# Designing a minibinder for a DUF4332 domain-containing protein

The target is a DUF4332 domain-containing protein from Leptolyngbyaceae, possibly just one domain of it. The site spans helices and loops, mixing nonpolar patches with basic side chains.

Target sequence: MYVSLSTKLDIVKLPKAYLVKSANHSVAQLPGLSQSQIEQLKAIGIVTTFDLLRQGNSVVQRQQLSKKLSTNIKHIHKWAALANLSRIPSVGCQYCGLLLHAGVSTPQQLATMSVQQLHPQLLRLQVQLFNRVDRAPDTAQVAAWIQQAQQILA

Starting binder, 89 residues: DEELRELIRQIEALDRNLFANPEFKRFALPGSEFSGWLVPEEMEFIRRSGRILRRLLRKAKREGSLSPEERREARRLYREIYRVIFGPE

Predicted complex (target, then binder):
Amino acid sequence: MYVSLSTKLDIVKLPKAYLVKSANHSVAQLPGLSQSQIEQLKAIGIVTTFDLLRQGNSVVQRQQLSKKLSTNIKHIHKWAALANLSRIPSVGCQYCGLLLHAGVSTPQQLATMSVQQLHPQLLRLQVQLFNRVDRAPDTAQVAAWIQQAQQILA
Amino acid sequence: DEELRELIRQIEALDRNLFANPEFKRFALPGSEFSGWLVPEEMEFIRRSGRILRRLLRKAKREGSLSPEERREARRLYREIYRVIFGPE
């Protein structure tokens, strides 16, 4: 249900039992962007993660962004990957960095994984590396991420 | 002095797992294409921060204490490393 963001095509007013739509965020919420980089993105019309994905979807587009921003293309690749992961509502900007550094770079990859595969590596990153039990996702959260990735791609 | 013990544990974890290997390879899933997603500027910041945190760790272990200023610096660097990698808390 939802959908102040949804289309006005609800003539029937029968929403599907559950719809998952890609979430849009401010690029300022993504990890690893400096204030200067956020301002540079804004100056070329990139304010949201959807803006970034639209203008940085292809290799050619990312090369163009790299030139416009005078920024190493590795930054553009990283920001685009984070933006893409953040589309999953339960992942958002809170967990996109964790997923990326665990080796999950796309919703397509996430959709093919199991909780048994992914959760141990996430625990290792949060608990063993940073001693942040409070930020460690539980198995129910990881399952929701995978399910929402599958639903967004469906 | 529970705060100091927690700071020591946190710095030790970063030292074992990040400062020696900033590419995160031991935490990445096997076969991952993009393991080590730290850009050069982030790697340099982590190396600089690591030198400071190791110095504070050695002092804390040797003397059993850190000044309030040193504890604030350690917590600030720890939070900044977290933020650079994972985003705001």

All structures and binding outcomes here are computed, not measured. Each trial alters the current lead, initially the starting binder, and is compared with it.

## Trial 1

Binder loop residue Phe27 rests against target Arg124, Leu125 and Leu129, while Ser32 hydrogen-bonds to the backbone of target Gly103. What does F27D + S32Q do?

Result: The variant is expected to bind about as well, so the current lead stays. Asp27 only grazes target Arg124, and Gln32 lies against Gly103 without the hydrogen bond. The contacts do not explain why these losses are tolerated.

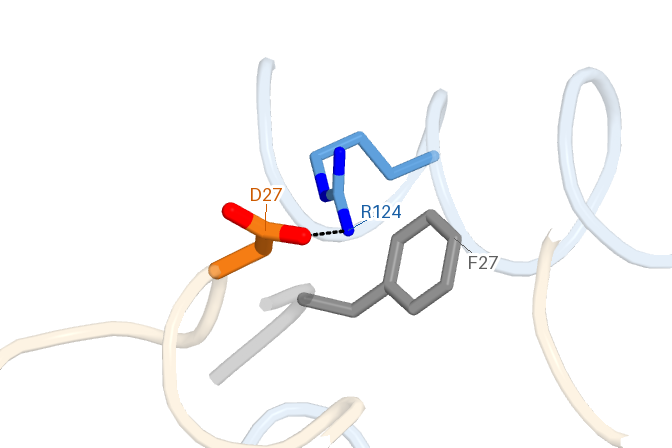
F27D near target Arg124, with the old side chain gray, the new one orange and target residues blue. Only one of the repeated predictions is pictured each time, with dashes for its possible hydrogen bonds; the text counts only contacts that most of the models share.

## Trial 2

Binder Ser32 bonds to target Gly103, and loop residue Leu38 brushes target Lys78 and His101. How does S32A + L38I fare?

Result: This design is expected to be a stronger binder and becomes the current lead. Ala32 has no hydroxyl and only skims Gly103, while Ile38 keeps the same light contacts. The serine's hydrogen bond appears dispensable, but neither change can be credited alone.

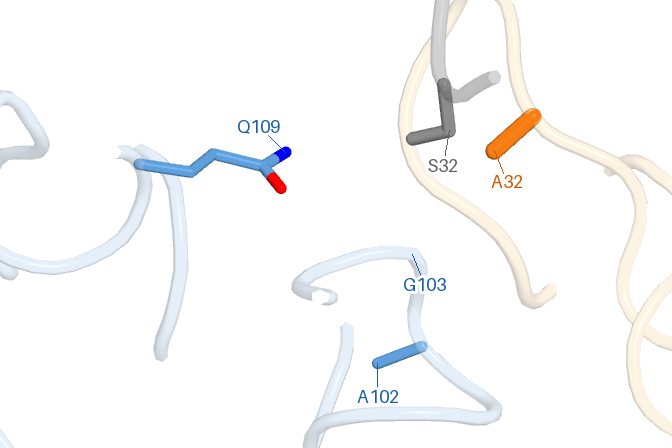
S32A with target Ala102, Gly103 and Gln109.

## Trial 3

Ala13, in the binder's first helix, lightly touches target Gln128 and Leu129. Loop residue Phe34 sits against target His101 and Leu125. What follows from A13V + F34Y?

Result: A much weaker binder is expected. Val13 remains peripheral, but Tyr34 trades Leu125 for Gly103, and binder Leu29 loses its hold on target Ala102 and Met113. The added hydroxyl may displace the loop, though Val13 could contribute.

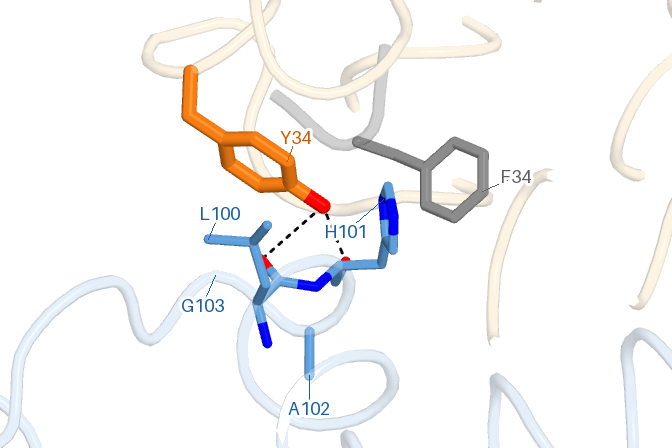
F34Y with target Leu100, His101, Ala102 and Gly103.

## Trial 4

Val84, in the binder's third helix, grazes target Gly32 and Lys78. What is the effect of V84H?

Result: Predicted binding is essentially unchanged, and the change is not kept. His84 meets Gly32 and forms a backbone hydrogen bond with it. Losses elsewhere, including binder Trp37's contacts with target His77 and His101, may offset the gain.

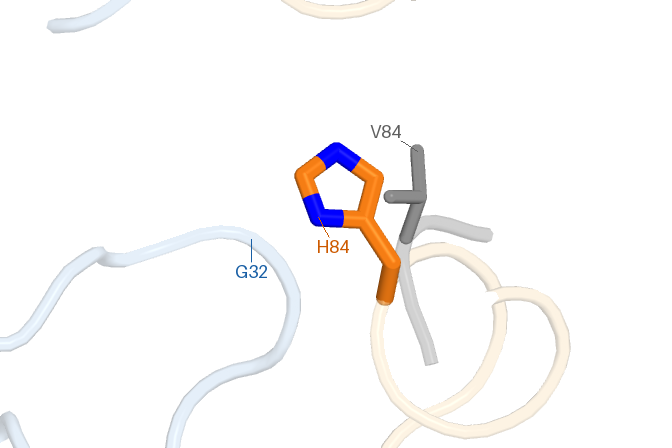
V84H beside target Gly32.

## Trial 5

Binder loop residue Glu33 has no lasting contact with the target. What happens with E33P?

Result: The variant is expected to be a weaker binder. Pro33 brushes target His101, Ala102 and Gly103, but binder Leu29 loses Ala102 and Met113, and Phe27 loses Arg124. Proline restricts the backbone, so it probably reshapes the loop that positions these neighbors.

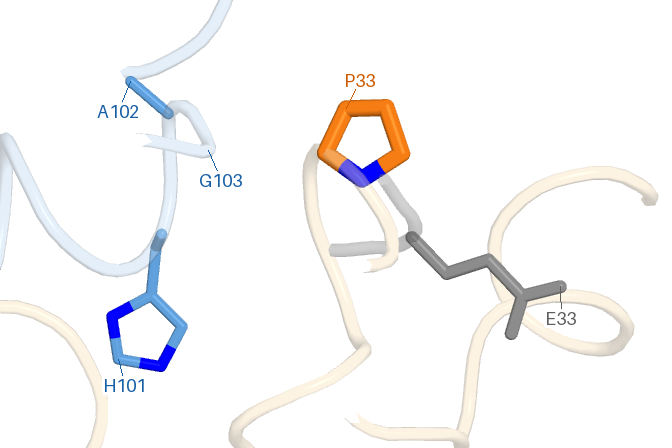
E33P with target His101, Ala102 and Gly103.

## Trial 6

Binder Leu29 lies against target Met113 and shares a backbone hydrogen bond with target Ala102. How does L29T compare?

Result: Expect a much weaker binder. Thr29 makes no persistent target contact. Leucine's longer, nonpolar side chain likely seats the loop so that the backbone bond can form, which short, polar threonine does not manage.

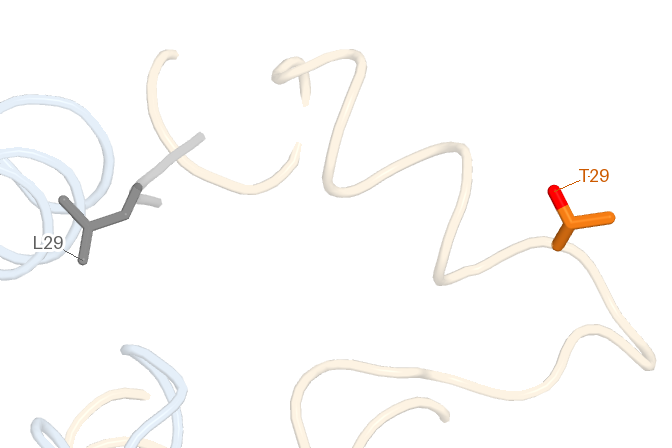
L29T, with no target residue near enough to draw.

## Trial 7

Binder loop residue Val39 contacts target Lys74 and His75, while Val84 skims target Gly32 and Lys78. What does V39T + V84H do?

Result: The pair is expected to give a stronger binder and joins the current lead. Thr39 keeps His75, and His84 lightly touches target Pro31 and Gly32. Since V84H alone is neutral, Thr39 makes the difference, by itself or with His84. Its hydroxyl may suit these polar surroundings, though no new hydrogen bond appears.

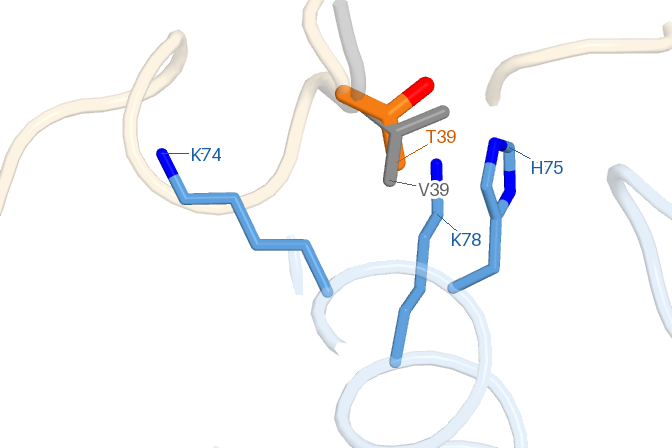
V39T with target Lys74, His75 and Lys78.

## Trial 8

Binder loop residue Ala28 brushes target His101, Ala102 and Gln121, and Arg83, in the third helix, grazes target Pro31. What comes of A28H + R83N?

Result: This variant is expected to be a far weaker binder. His28 has no stable target contact, while Asn83 still grazes Pro31. Histidine may be too bulky for the loop, or the lost charge may matter; such light contacts explain little.

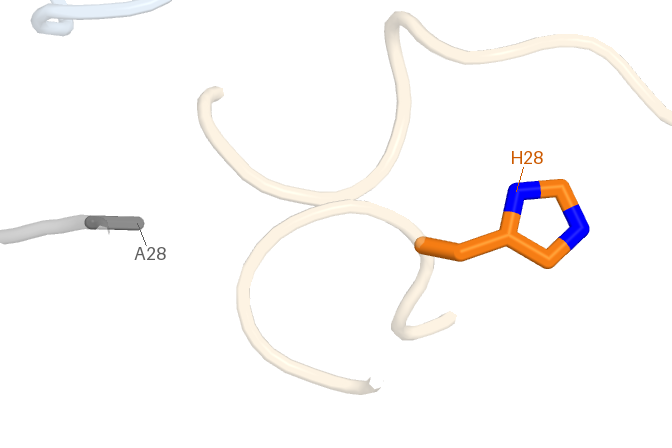
A28H, with no target residue within drawing range.

## Trial 9

Glu42, in the binder's second helix, forms a salt bridge with target Lys78. Tyr82, in the third, hydrogen-bonds to target Gln126 and leans on Phe130. How does E42N + Y82W fare?

Result: A much weaker binder is expected, and no reliable bound arrangement emerges. Asparagine lacks the charge for the salt bridge, and tryptophan is bulkier than tyrosine and lacks its hydroxyl. Either could be responsible.

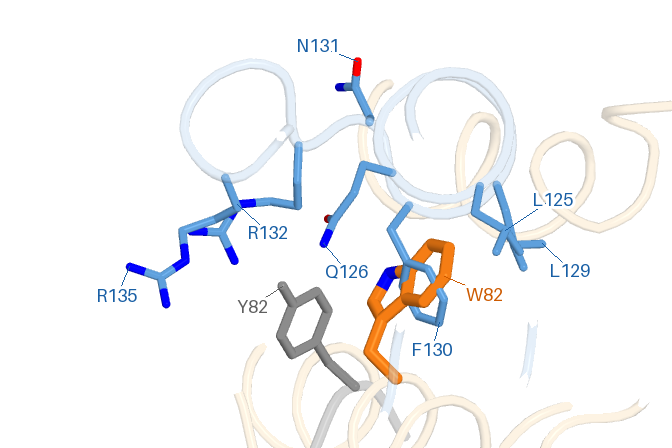
Y82W laid onto the earlier design's pose, near target Gln126, Phe130, Arg132 and Arg135.

## Trial 10

In the current lead, binder Phe34 only lightly touches target His101. Terminal Glu89 forms a salt bridge with target Arg132 and a backbone hydrogen bond to Arg135. What does F34A + E89D do?

Result: The design is expected to be a far weaker binder. Ala34 just reaches target Gly103, while Asp89 pairs with both arginines. With the charge pairing preserved, the missing ring is the likelier cause, perhaps because it supports the loop.

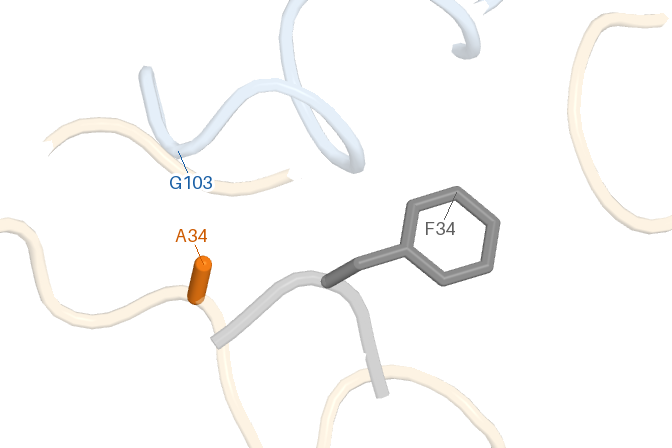
F34A beside target Gly103.

## Trial 11

Leu14, in the binder's first helix, rests on target Phe130, and Phe34 skims target His101. What follows from L14E + F34P?

Result: Expect a much weaker binder, whose position on the target cannot be modelled with confidence. Glutamate would bring charge to a nonpolar patch, while proline removes the aromatic ring and constrains the loop. Their effects cannot be separated here.

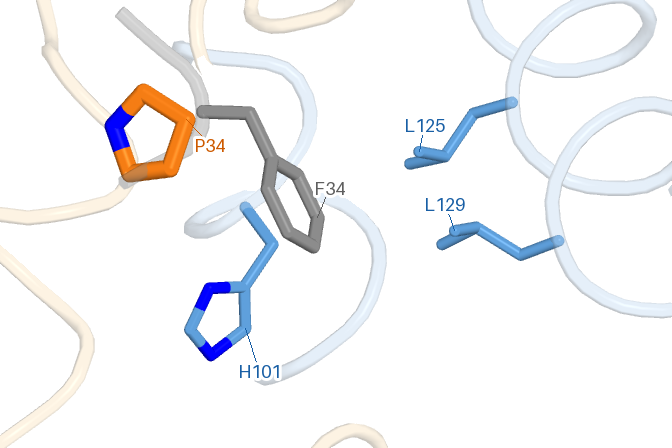
F34P with target His101, Leu125 and Leu129.

## Trial 12

Binder Leu14 contacts target Phe130, and Glu41, in the second helix, brushes target His75. How does L14Y + E41M compare?

Result: These changes are expected to make a weaker binder. Tyr14 keeps Phe130 and Met41 meets target Gln37 and His75, but binder Tyr78 and Ile81 no longer pack against Phe130. The larger ring may crowd them out, although Met41 could share the cost.

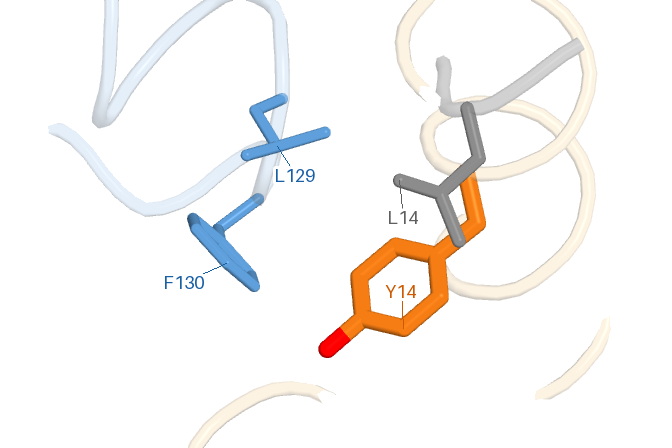
L14Y with target Leu129 and Phe130.

## Trial 13

Asn17, in the binder's first helix, hydrogen-bonds to the backbone of target Gln128 and touches Leu129. Binder Glu89 engages target Arg132 and Arg135. What happens with N17P + E89Q?

Result: A far weaker binder is expected, with no dependable model of the complex. Proline cannot donate that hydrogen bond and tends to break helices, while glutamine removes the side-chain charge facing Arg132. Both plausibly contribute.

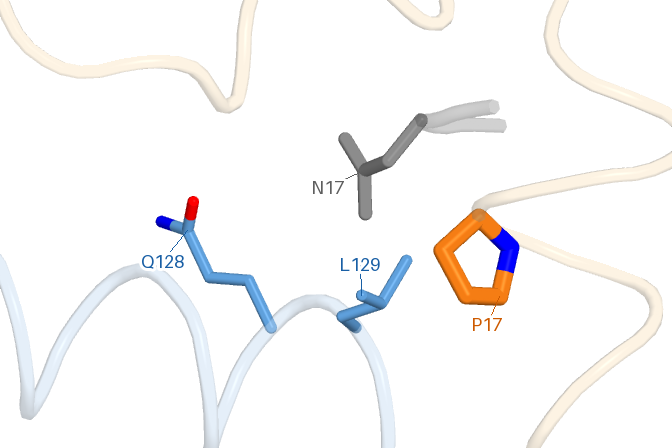
N17P with target Gln128 and Leu129.

## Trial 14

Phe86, in the binder's third helix, lies against target Gly97, Leu98 and Phe130. What is the effect of F86L?

Result: The variant is expected to be a stronger binder and becomes the current lead. Leu86 keeps Leu98 and Phe130, while binder Arg83 and Ile85 gain hydrogen bonds involving target Leu33 and His101, respectively. A smaller nonpolar side chain may let the helix settle closer.

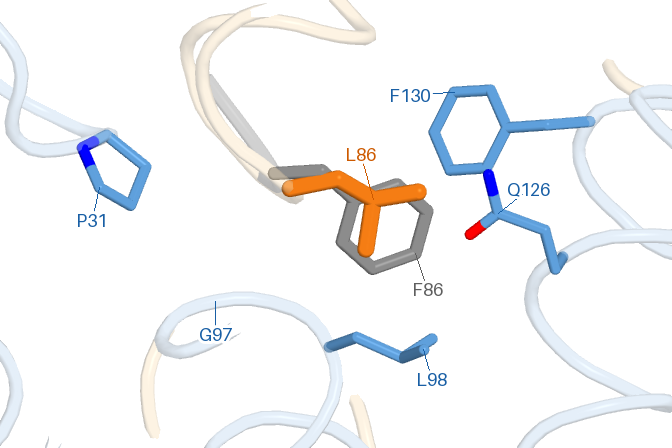
F86L with target Pro31, Gly97, Leu98, Gln126 and Phe130.

## Trial 15

Binder Glu42 pairs with target Lys78, while Tyr82 bonds to target Gln126 and contacts Phe130 and Arg132. What does E42L + Y82T do?

Result: The design is expected to be a much weaker binder, and its placement is uncertain. Leucine cannot form the salt bridge, and threonine is probably too short to stand in for tyrosine. As in trial 9, the positions change together, so their individual importance is unresolved.

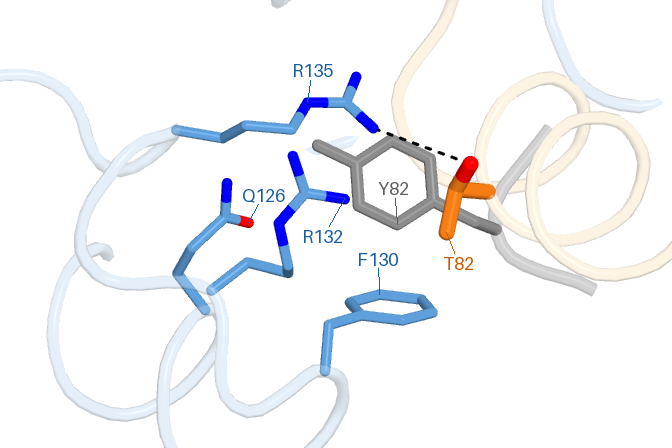
Y82T with target Gln126, Phe130, Arg132 and Arg135.

## Trial 16

Binder Leu14 now rests on both Leu129 and Phe130 of the target. How does L14H fare?

Result: Expect a far weaker binder. His14 contacts Leu129 and hydrogen-bonds to its backbone, but leaves Phe130. Binder Asn17, Phe27 and Phe34 also lose contacts along that target helix. Together with trials 11 and 12, this suggests that leucine's nonpolar shape is worth more here than a hydrogen bond.

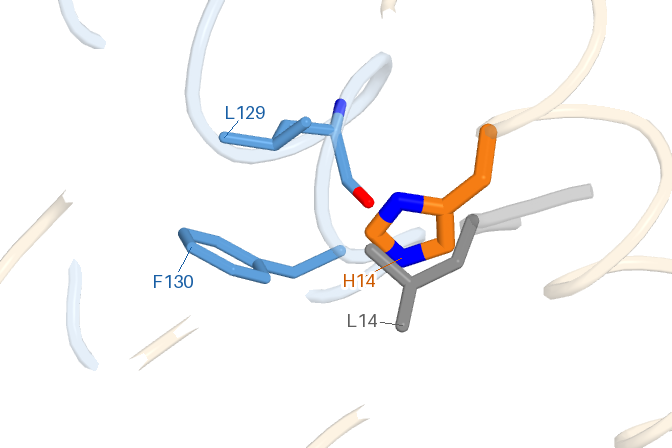
L14H with target Leu129 and Phe130.

## Trial 17

Binder Phe27 covers target Arg124, Leu125, Gln128 and Leu129. What comes of F27Q?

Result: A weaker binder is expected. Gln27 holds no lasting target contact, and binder Leu29 loses its bond to target Ala102. The ring seems helpful here, yet trial 1 tolerates aspartate alongside S32Q, so its value may depend on the surrounding sequence or the replacement.

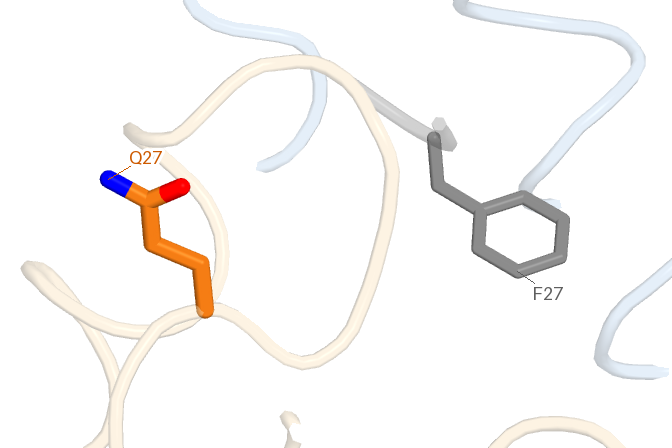
F27Q, with no target residue close enough to show.

## Trial 18

Binder loop residues Pro22 and Glu33 both lack persistent target contacts. How does P22L + E33P compare?

Result: The variant is expected to be a weaker binder. Leu22 stays off the target and Pro33 meets target Ala102. Binder Phe27 and Leu29 lose the same contacts as in trial 5, again pointing to a loop distorted by Pro33.

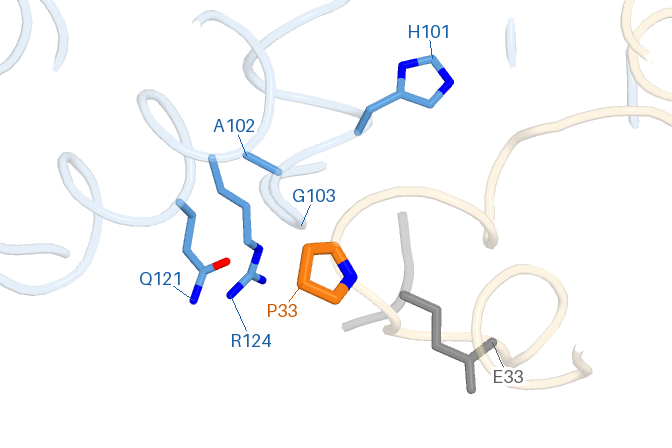
E33P with target His101, Ala102, Gly103, Gln121 and Arg124.

## What the target wants from a binder

The best design comes from trial 14 and carries S32A + L38I + V39T + V84H + F86L. It is expected to be a much stronger binder than the start, and its interface is modelled with confidence.

Final sequence: DEELRELIRQIEALDRNLFANPEFKRFALPGAEFSGWITPEEMEFIRRSGRILRRLLRKAKREGSLSPEERREARRLYREIYRHILGPE

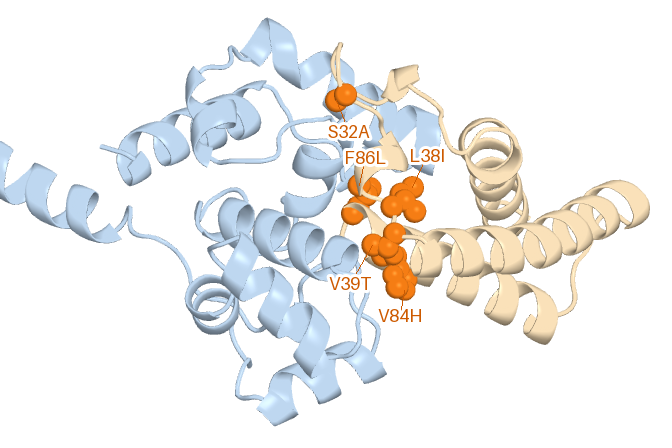
The final complex, with the target pale blue, the binder pale orange and side chains that differ from the start as orange spheres.

The predictions favor nonpolar cover for target Leu129 and Phe130. Binder Leu14 touches both, with Tyr78, Ile81, Tyr82, Ile85 and Leu86 gathered around Phe130. Leucine is preferred to histidine at position 14 and to phenylalanine at 86.

In the binder's long loop, they favor Leu29 against target Met113 and, less conclusively, phenylalanine at 27 and 34 and small residues at 28 and 32. Trp37, never varied, lies against target His77, Lys78, Ala81 and Leu100, with polar Thr39 nearby at His75.

The favored designs also retain binder Glu42 and Glu89 opposite target Lys78 and Arg132, and hydrogen bonds from binder Asn17 and Tyr82, although none of these is tested alone.

The predictions argue against proline at binder positions 17, 33 and 34, polar or bulky replacements for Leu14, and trading well-fitted nonpolar contacts for an extra hydrogen bond.